The surface at issue on YjbR, a protein from Actinomycetes, was a stretch of helices and the loops beside them, running out to the C-terminal tail. Like many protein surfaces, it mixed charged side chains with hydrophobic ones.

The target sequence: MSATGDDVRAYALSLAETSEQFAWGMPIFRVAGKLFLTLPENETSMAVRCPAVDRDELVVAEPEKFWIAAHEANNPWVRVRLAALDDRDELEAIVLDSWRQAAPRHLLDDAE

The starting design, an 86-residue minibinder: MRERLRRFYRELRRLYDEMQAVLRSDREGLRRRVEEIEELLRRYAPYSPYARRAAEYLARHPGVVVRFVLAPVWPLMRALKREIRR

Predicted starting complex, target first:
Amino acid sequence: MSATGDDVRAYALSLAETSEQFAWGMPIFRVAGKLFLTLPENETSMAVRCPAVDRDELVVAEPEKFWIAAHEANNPWVRVRLAALDDRDELEAIVLDSWRQAAPRHLLDDAE
Amino acid sequence: MRERLRRFYRELRRLYDEMQAVLRSDREGLRRRVEEIEELLRRYAPYSPYARRAAEYLARHPGVVVRFVLAPVWPLMRALKREIRR
């Protein structure tokens, strides 16, 4: 599929306690006030939380999908090229993983 | 049927918790847990459309998406929990 910022927005806002705001010239998304997703570059990409070790592996394995923005090199974020994603399940997996890194414990414990 | 789903949930939750415990610090342990989760999902795929969807996702994204394995598992655990409580 060729995912769009609207696909990301629709899924992100379906997640508990998630809100959209506009900041830094782009849409940003917070869960319970904590940032986990942005839509830079006219919503052609997204930035998501990703530990440096995992980020390096993703960029090596799938450079057409993932890269590190120069100004984010020292922060645990990865850029994702939306048009390069394979399907909606992949889109949702990436967004949900970032959301879970930022979400408060009570939202994660609902799996119980 | 309900007892089968309870057993599935208990096994899945155990593997999920073990995977979270090693996620940041033990790459070899993480790979082993991914393999165990994949096998569990395939075993239960005939009995759960959510397990089937998660198994298909992991089959399409082998190895390179180790980081994202937890993403399809979490909604599955929530769905199982709700179904068991009914």

Every structure and effect described here was computed, and none was measured. A script chose the substitutions, and each variant was made from and compared with the parent sequence, meaning the best design up to that point.

The starting design could not be placed on the target with confidence, so its residues had no known partners. The first variant carried R60V, in the binder's third helix. It ranked lower, and its position was still uncertain. Valine suits a helix less well than arginine, but no contacts were available to explain the result.

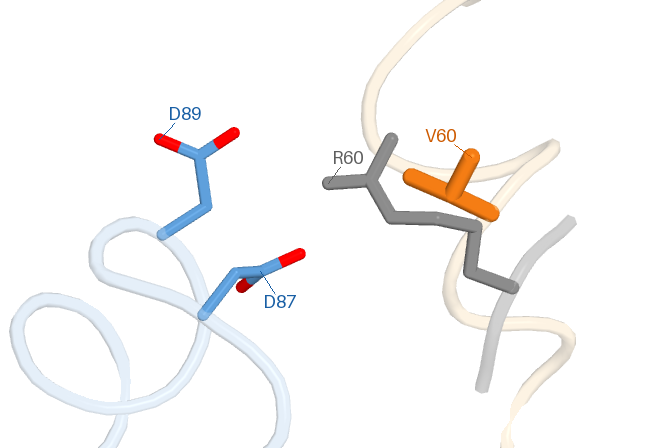
R60V near target D87 and D89, with the old side chain gray, the new one orange and the target's residues blue. Dashes in these pictures mark polar contacts in a single prediction; only those that persist from model to model count as bonds in the text.

Next came A71L, M77Y and R78E, all in the fourth helix and all without established contacts. Predicted affinity fell. The added bulk and reversed charge produced no settled binding mode, and their effects could not be separated.

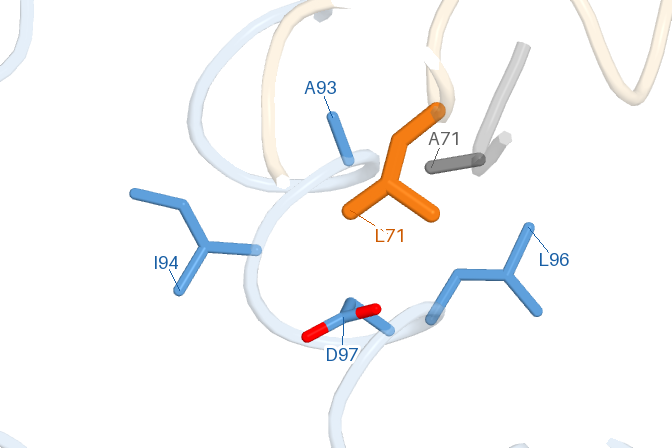
A71L with target A93, I94, L96 and D97.

R13Y, Y57F and F68D touched the first, third and fourth helices, again at positions with no known partners. This was a poorer predicted binder, with no reliable placement. Exchanging an aromatic ring for a charge at binder position 68 may have removed useful hydrophobic surface.

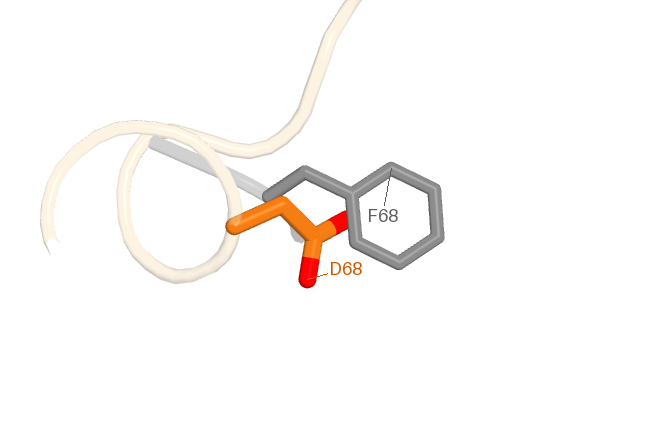
F68D, with the old binder laid onto the new pose and no target residue near enough to draw.

Y9H, Y57K and R67K were spread over the same three helices, their contacts equally undefined. Together they were predicted to be damaging. The docking stayed ambiguous and offered no explanation.

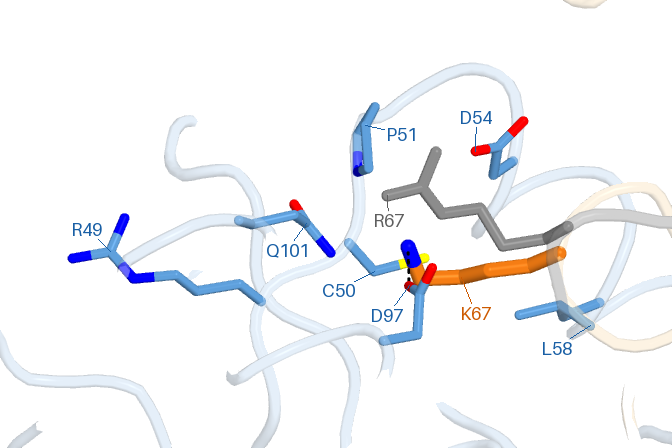
R67K beside target P51, D54, L58 and D97.

R78K alone exchanged one positive side chain for another in the still unplaced fourth helix. The ranking hardly moved. Such a conservative change presumably gave the binder nothing new to dock with, and the starting design remained the parent sequence.

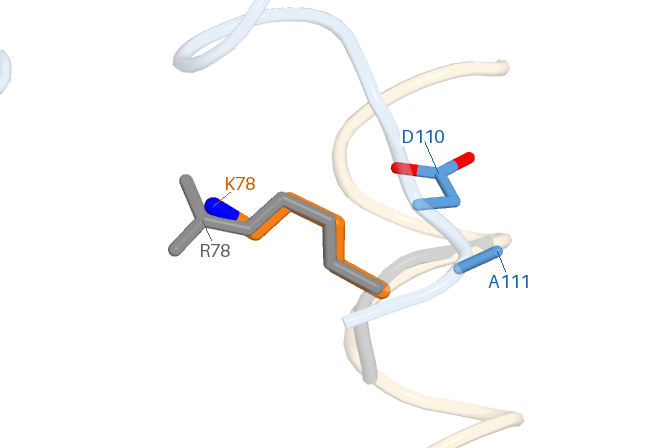
R78K next to target D110 and A111.

Then V34R, in the second helix, was combined with F68Y and P72F, in the fourth; none of the old residues had an identifiable partner. Predicted affinity rose sharply, and a defined complex appeared. The binder's Y68 lay against target L58, A93, I94 and D97, and its F72 against target D89 and A93, while its R34 made no lasting contact.

Tyrosine suits a place where hydrophobic and polar residues meet, and replacing proline may have steadied the helix as well as supplying a ring. No single substitution could be credited. All three were carried forward as the new parent sequence.

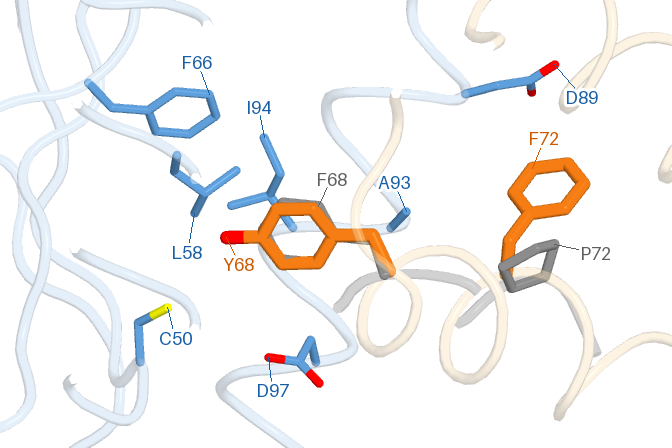
F68Y and P72F with target L58, D89, A93, I94 and D97.

R67Y, F72M and P75D all fell in the fourth helix. The binder's R67 had rested on target P51 and formed salt bridges with D54 and D97, F72 had covered target D89 and A93, and P75 had touched target L96. Predicted binding was much weaker. The new tyrosine still reached target P51 and D54 but could not pair charges, the methionine found no stable partner, and the aspartate stayed on target L96. The lost salt bridges and ring packing were plausible causes.

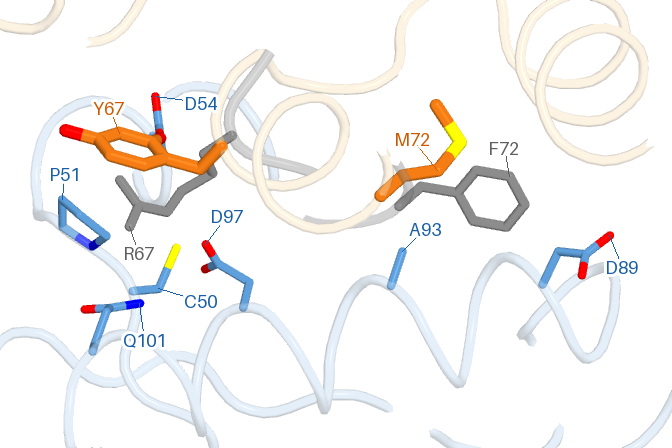
R67Y and F72M among target P51, D54, D89, A93 and D97.

P75D was then made by itself, replacing the proline that met target L96. It was predicted to be tolerated, though it was not kept. Aspartate maintained that contact, which pointed to the other two substitutions as the likelier source of the previous loss. A hydrogen bond from the binder's L70 backbone to target R100 also disappeared, at little apparent cost.

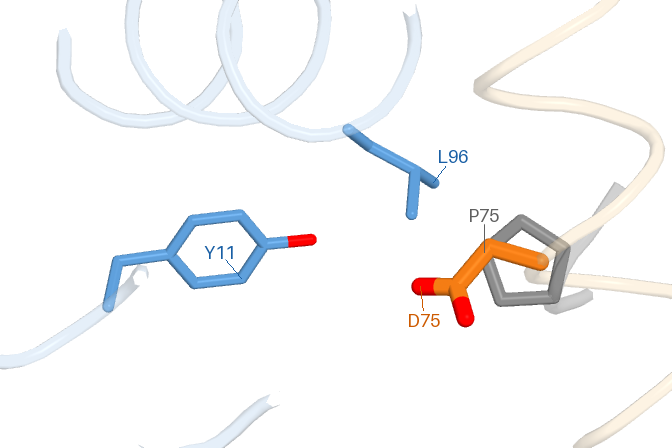
P75D with target Y11 and L96.

Y57F removed the hydroxyl from a third-helix tyrosine that leaned on target D89. Predicted affinity was essentially unchanged. Phenylalanine leaned on the same residue, suggesting that the ring was enough for this contact. The parent sequence kept its tyrosine.

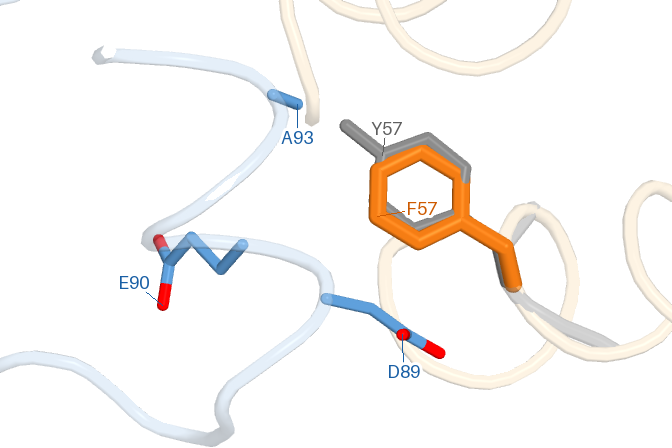
Y57F beside target D89, E90 and A93.

W74I replaced a fourth-helix tryptophan that spanned target L96, W99, R100 and L108. The variant ranked far lower. Isoleucine reached only target L96 and R100, and new contacts elsewhere did not compensate. Hydrophobic character alone was apparently insufficient: this patch seemed to need the breadth of the indole ring.

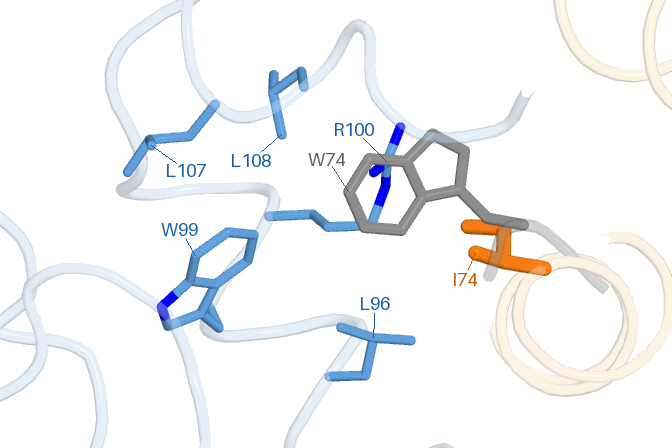
W74I with target L96, W99, R100, L107 and L108.

Y16E, Y68W and R78Y came together. The binder's Y16 had hydrogen-bonded to target R100, Y68 had nestled among target L58, A93, I94 and D97, and R78 had paired with target D110. Predicted affinity fell steeply, and the complex could no longer be modelled reliably. Tryptophan may have been too large for the tyrosine's site, but the lost polar interactions could also have been responsible.

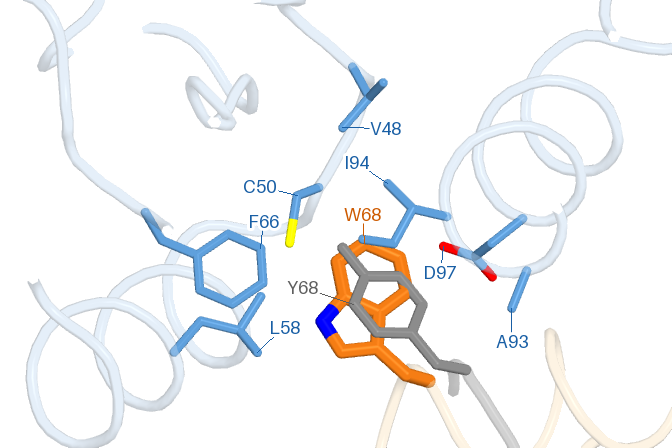
Y68W surrounded by target L58, F66, A93, I94 and D97.

In the next variant, V65D altered a loop valine lying on target E57 and L58, R67K altered the arginine bridging target D54 and D97, and R85Q altered a residue that grazed target E112. It was a far poorer predicted binder. The aspartate still touched target L58 but put negative charge beside target E57. Lysine kept the salt bridge to target D97 and lost the one to D54, and glutamine made no regular contact. Repulsion and lysine's smaller charged group probably both counted, although neither was isolated.

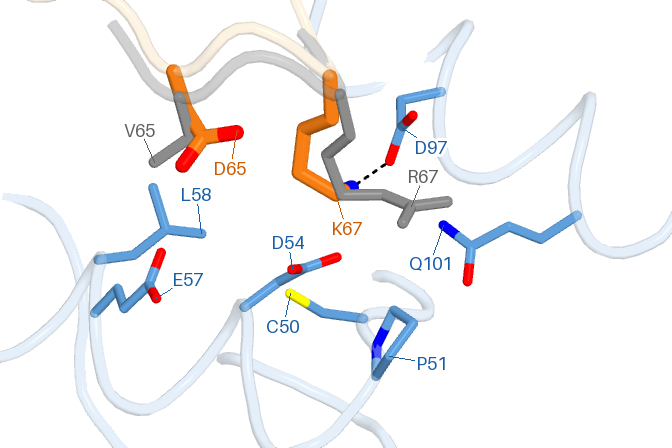
R67K and V65D near target D54, E57, L58 and D97.

L70Q changed the fourth-helix residue whose backbone hydrogen-bonded to target R100. This was predicted to be severely damaging. Glutamine only brushed target R100, yet that hydrogen bond had vanished before without penalty, so the contacts did not explain the drop. Perhaps leucine helped hold the binder's own helices together.

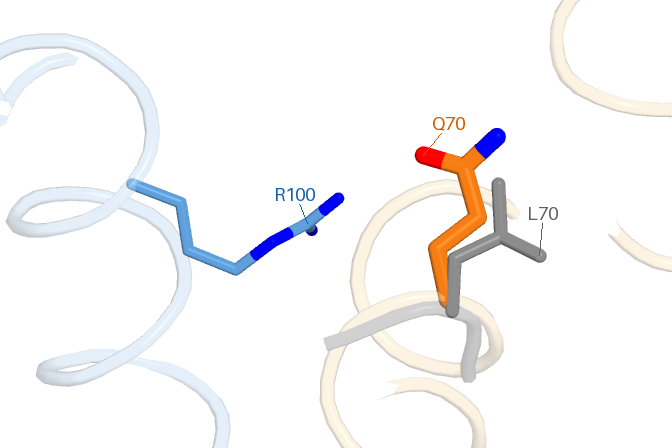
L70Q next to target R100.

V65P, R67Q and Y68K changed a cluster of neighbours: the valine on target E57 and L58, the arginine on target P51, D54 and D97, and the tyrosine on target L58, A93, I94 and D97. Predicted binding weakened drastically, and no trustworthy placement remained. Removing a charge and a ring while constraining the loop probably dismantled the centre of the interface.

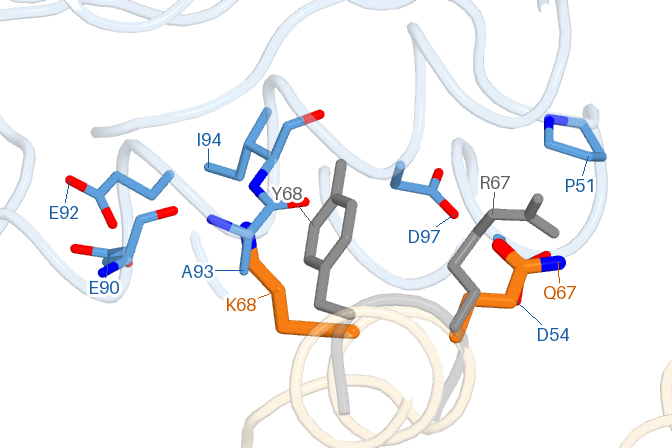
Y68K and R67Q, with the variant laid onto the earlier design's pose, near target D54, A93, I94 and D97.

Three binder arginines changed in R53K, R60L and R82P. In the third helix, R53 had formed salt bridges with target D89 and E92, and R60 with target D87 and D89; R82, in the fourth, had no consistent partner. The combination ranked much lower. Lysine scarcely reached target D89, and neither leucine nor proline engaged the target. Lost charge pairing was one possible reason, and proline in a helix was another.

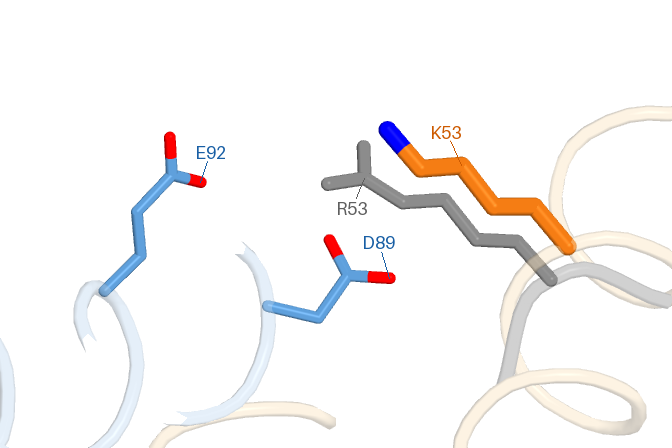
R53K facing target D89 and E92.

Y57E, R67F and R78E replaced the ring on target D89, the arginine between target D54 and D97, and the arginine paired with target D110. Predicted affinity dropped a long way, leaving the binder without a well-defined position. Each substitution made the binder more negative, which likely suited this acidic surface badly.

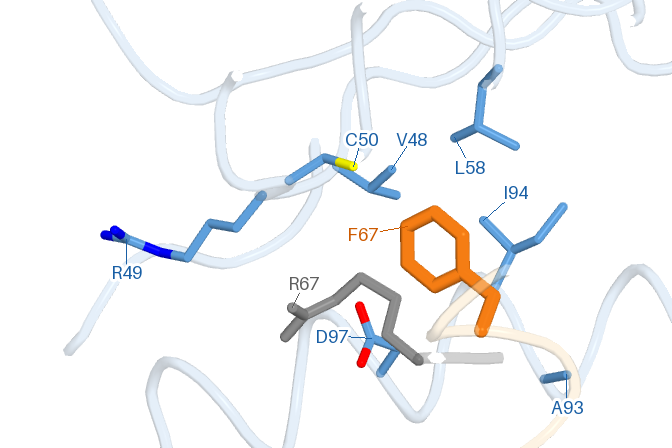
R67F, with the variant laid onto the earlier design's pose, near target C50, L58, I94 and D97.

L70Q returned, joined by R24L and R85A. The binder's L70 had offered its backbone to target R100, its loop residue R24 had no persistent contact, and its R85 just reached target E112. Predicted binding was far weaker. The new leucine skimmed target P51, V53 and D54, glutamine again made slight contact with target R100, and alanine had no partner. L70Q alone had caused a large fall, so little could be learned about its companions.

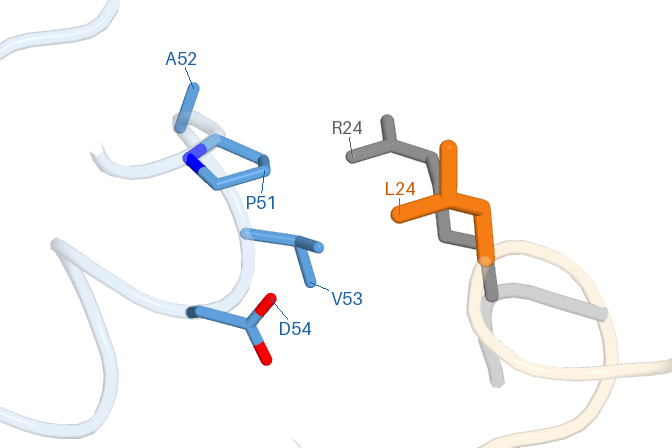
R24L beside target P51, A52, V53 and D54.

R82P was then tested singly, at that late fourth-helix position with no regular target contact. The variant ranked far below the parent sequence. Proline did not engage the target either, but the binder's F72 lost its contact with target A93. Because proline cannot donate a helical backbone hydrogen bond, it probably distorted the binding helix. It could also have accounted for the earlier loss alongside R53K and R60L, leaving their own cost unknown.

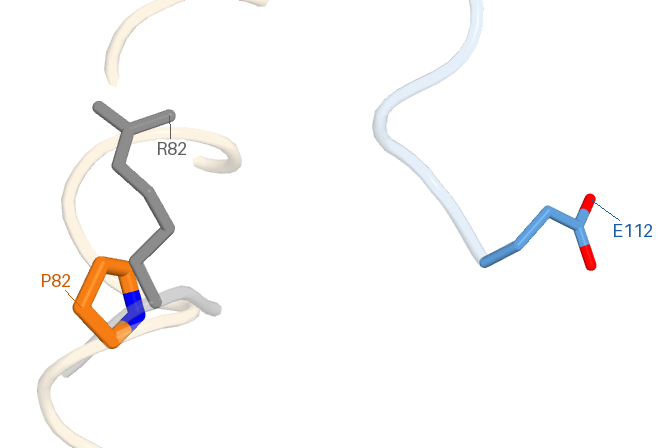
R82P near target E112.

L23S put a small polar residue in place of a leucine in the loop after the first helix, where it had no sustained contact with the target. It was predicted to be advantageous. Serine did not engage the target either, but the neighbouring binder R24 gained a salt bridge to target D54, while binder R27 lost one to target E57. The loop may have relaxed into a shape that presented R24 better. This substitution was kept.

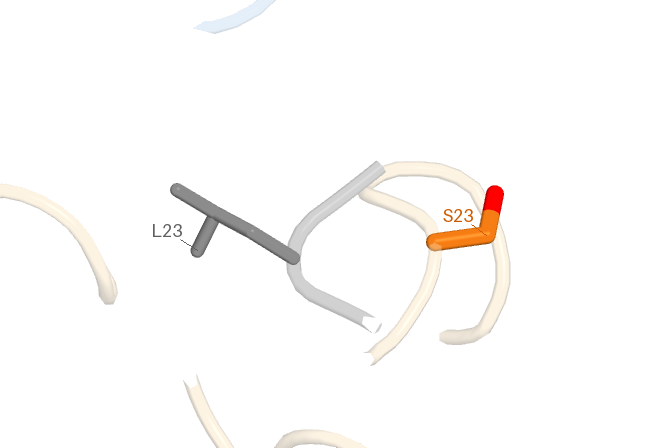
L23S, with the old binder laid onto the new pose and no target residue close enough to show.

The best design overall therefore carried L23S, V34R, F68Y and P72F. It ranked far above the start, and its interface was predicted with confidence.

Its sequence: MRERLRRFYRELRRLYDEMQAVSRSDREGLRRRREEIEELLRRYAPYSPYARRAAEYLARHPGVVVRYVLAFVWPLMRALKREIRR

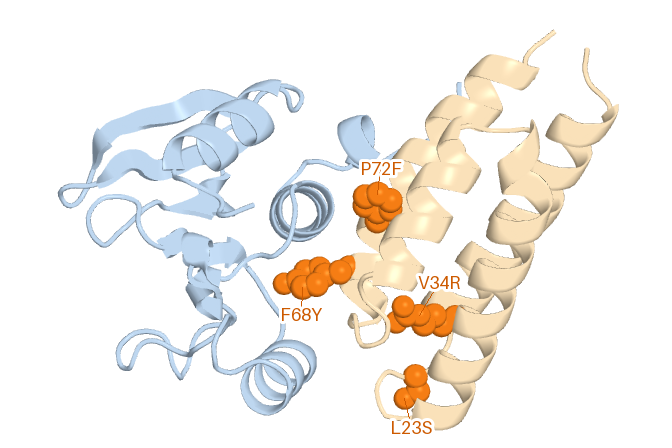
The whole final complex, with the target pale blue, the binder pale orange and the side chains that differ from the start as orange spheres.

So what did this target want? The predictions favored a fourth helix presenting aromatic side chains to the target's hydrophobic patches: Y68 against target L58, A93 and I94, F72 against target D89 and A93, and W74 across target L96, W99, R100 and L108. Of those three, only the tryptophan was tested alone. Binder V65 added nonpolar contact with target L58, while binder position 57 accepted either tyrosine or phenylalanine, and position 75 either proline or aspartate.

Around that core, the predictions favored positive charge facing the target's acids. Binder R67 paired with target D54 and D97, R24 with target D54, R53 with target D89 and E92, R60 with target D87, and R13 with target D110. Hydrogen bonds ran from binder Y16 to target R100, from H61 to target D87, and from R78 and K81 to the backbone of the target's tail. These assignments rested on modelled contacts and, at most, combined substitutions.

The clearest things to avoid in the binder, by these predictions, were shrinking W74, making L70 polar and putting proline at position 82. Replacing R67 or placing acids opposite the target's own looked unfavorable too, though less conclusively. And the predictions favored serine over leucine at binder position 23, a reminder that a residue could matter without touching the target.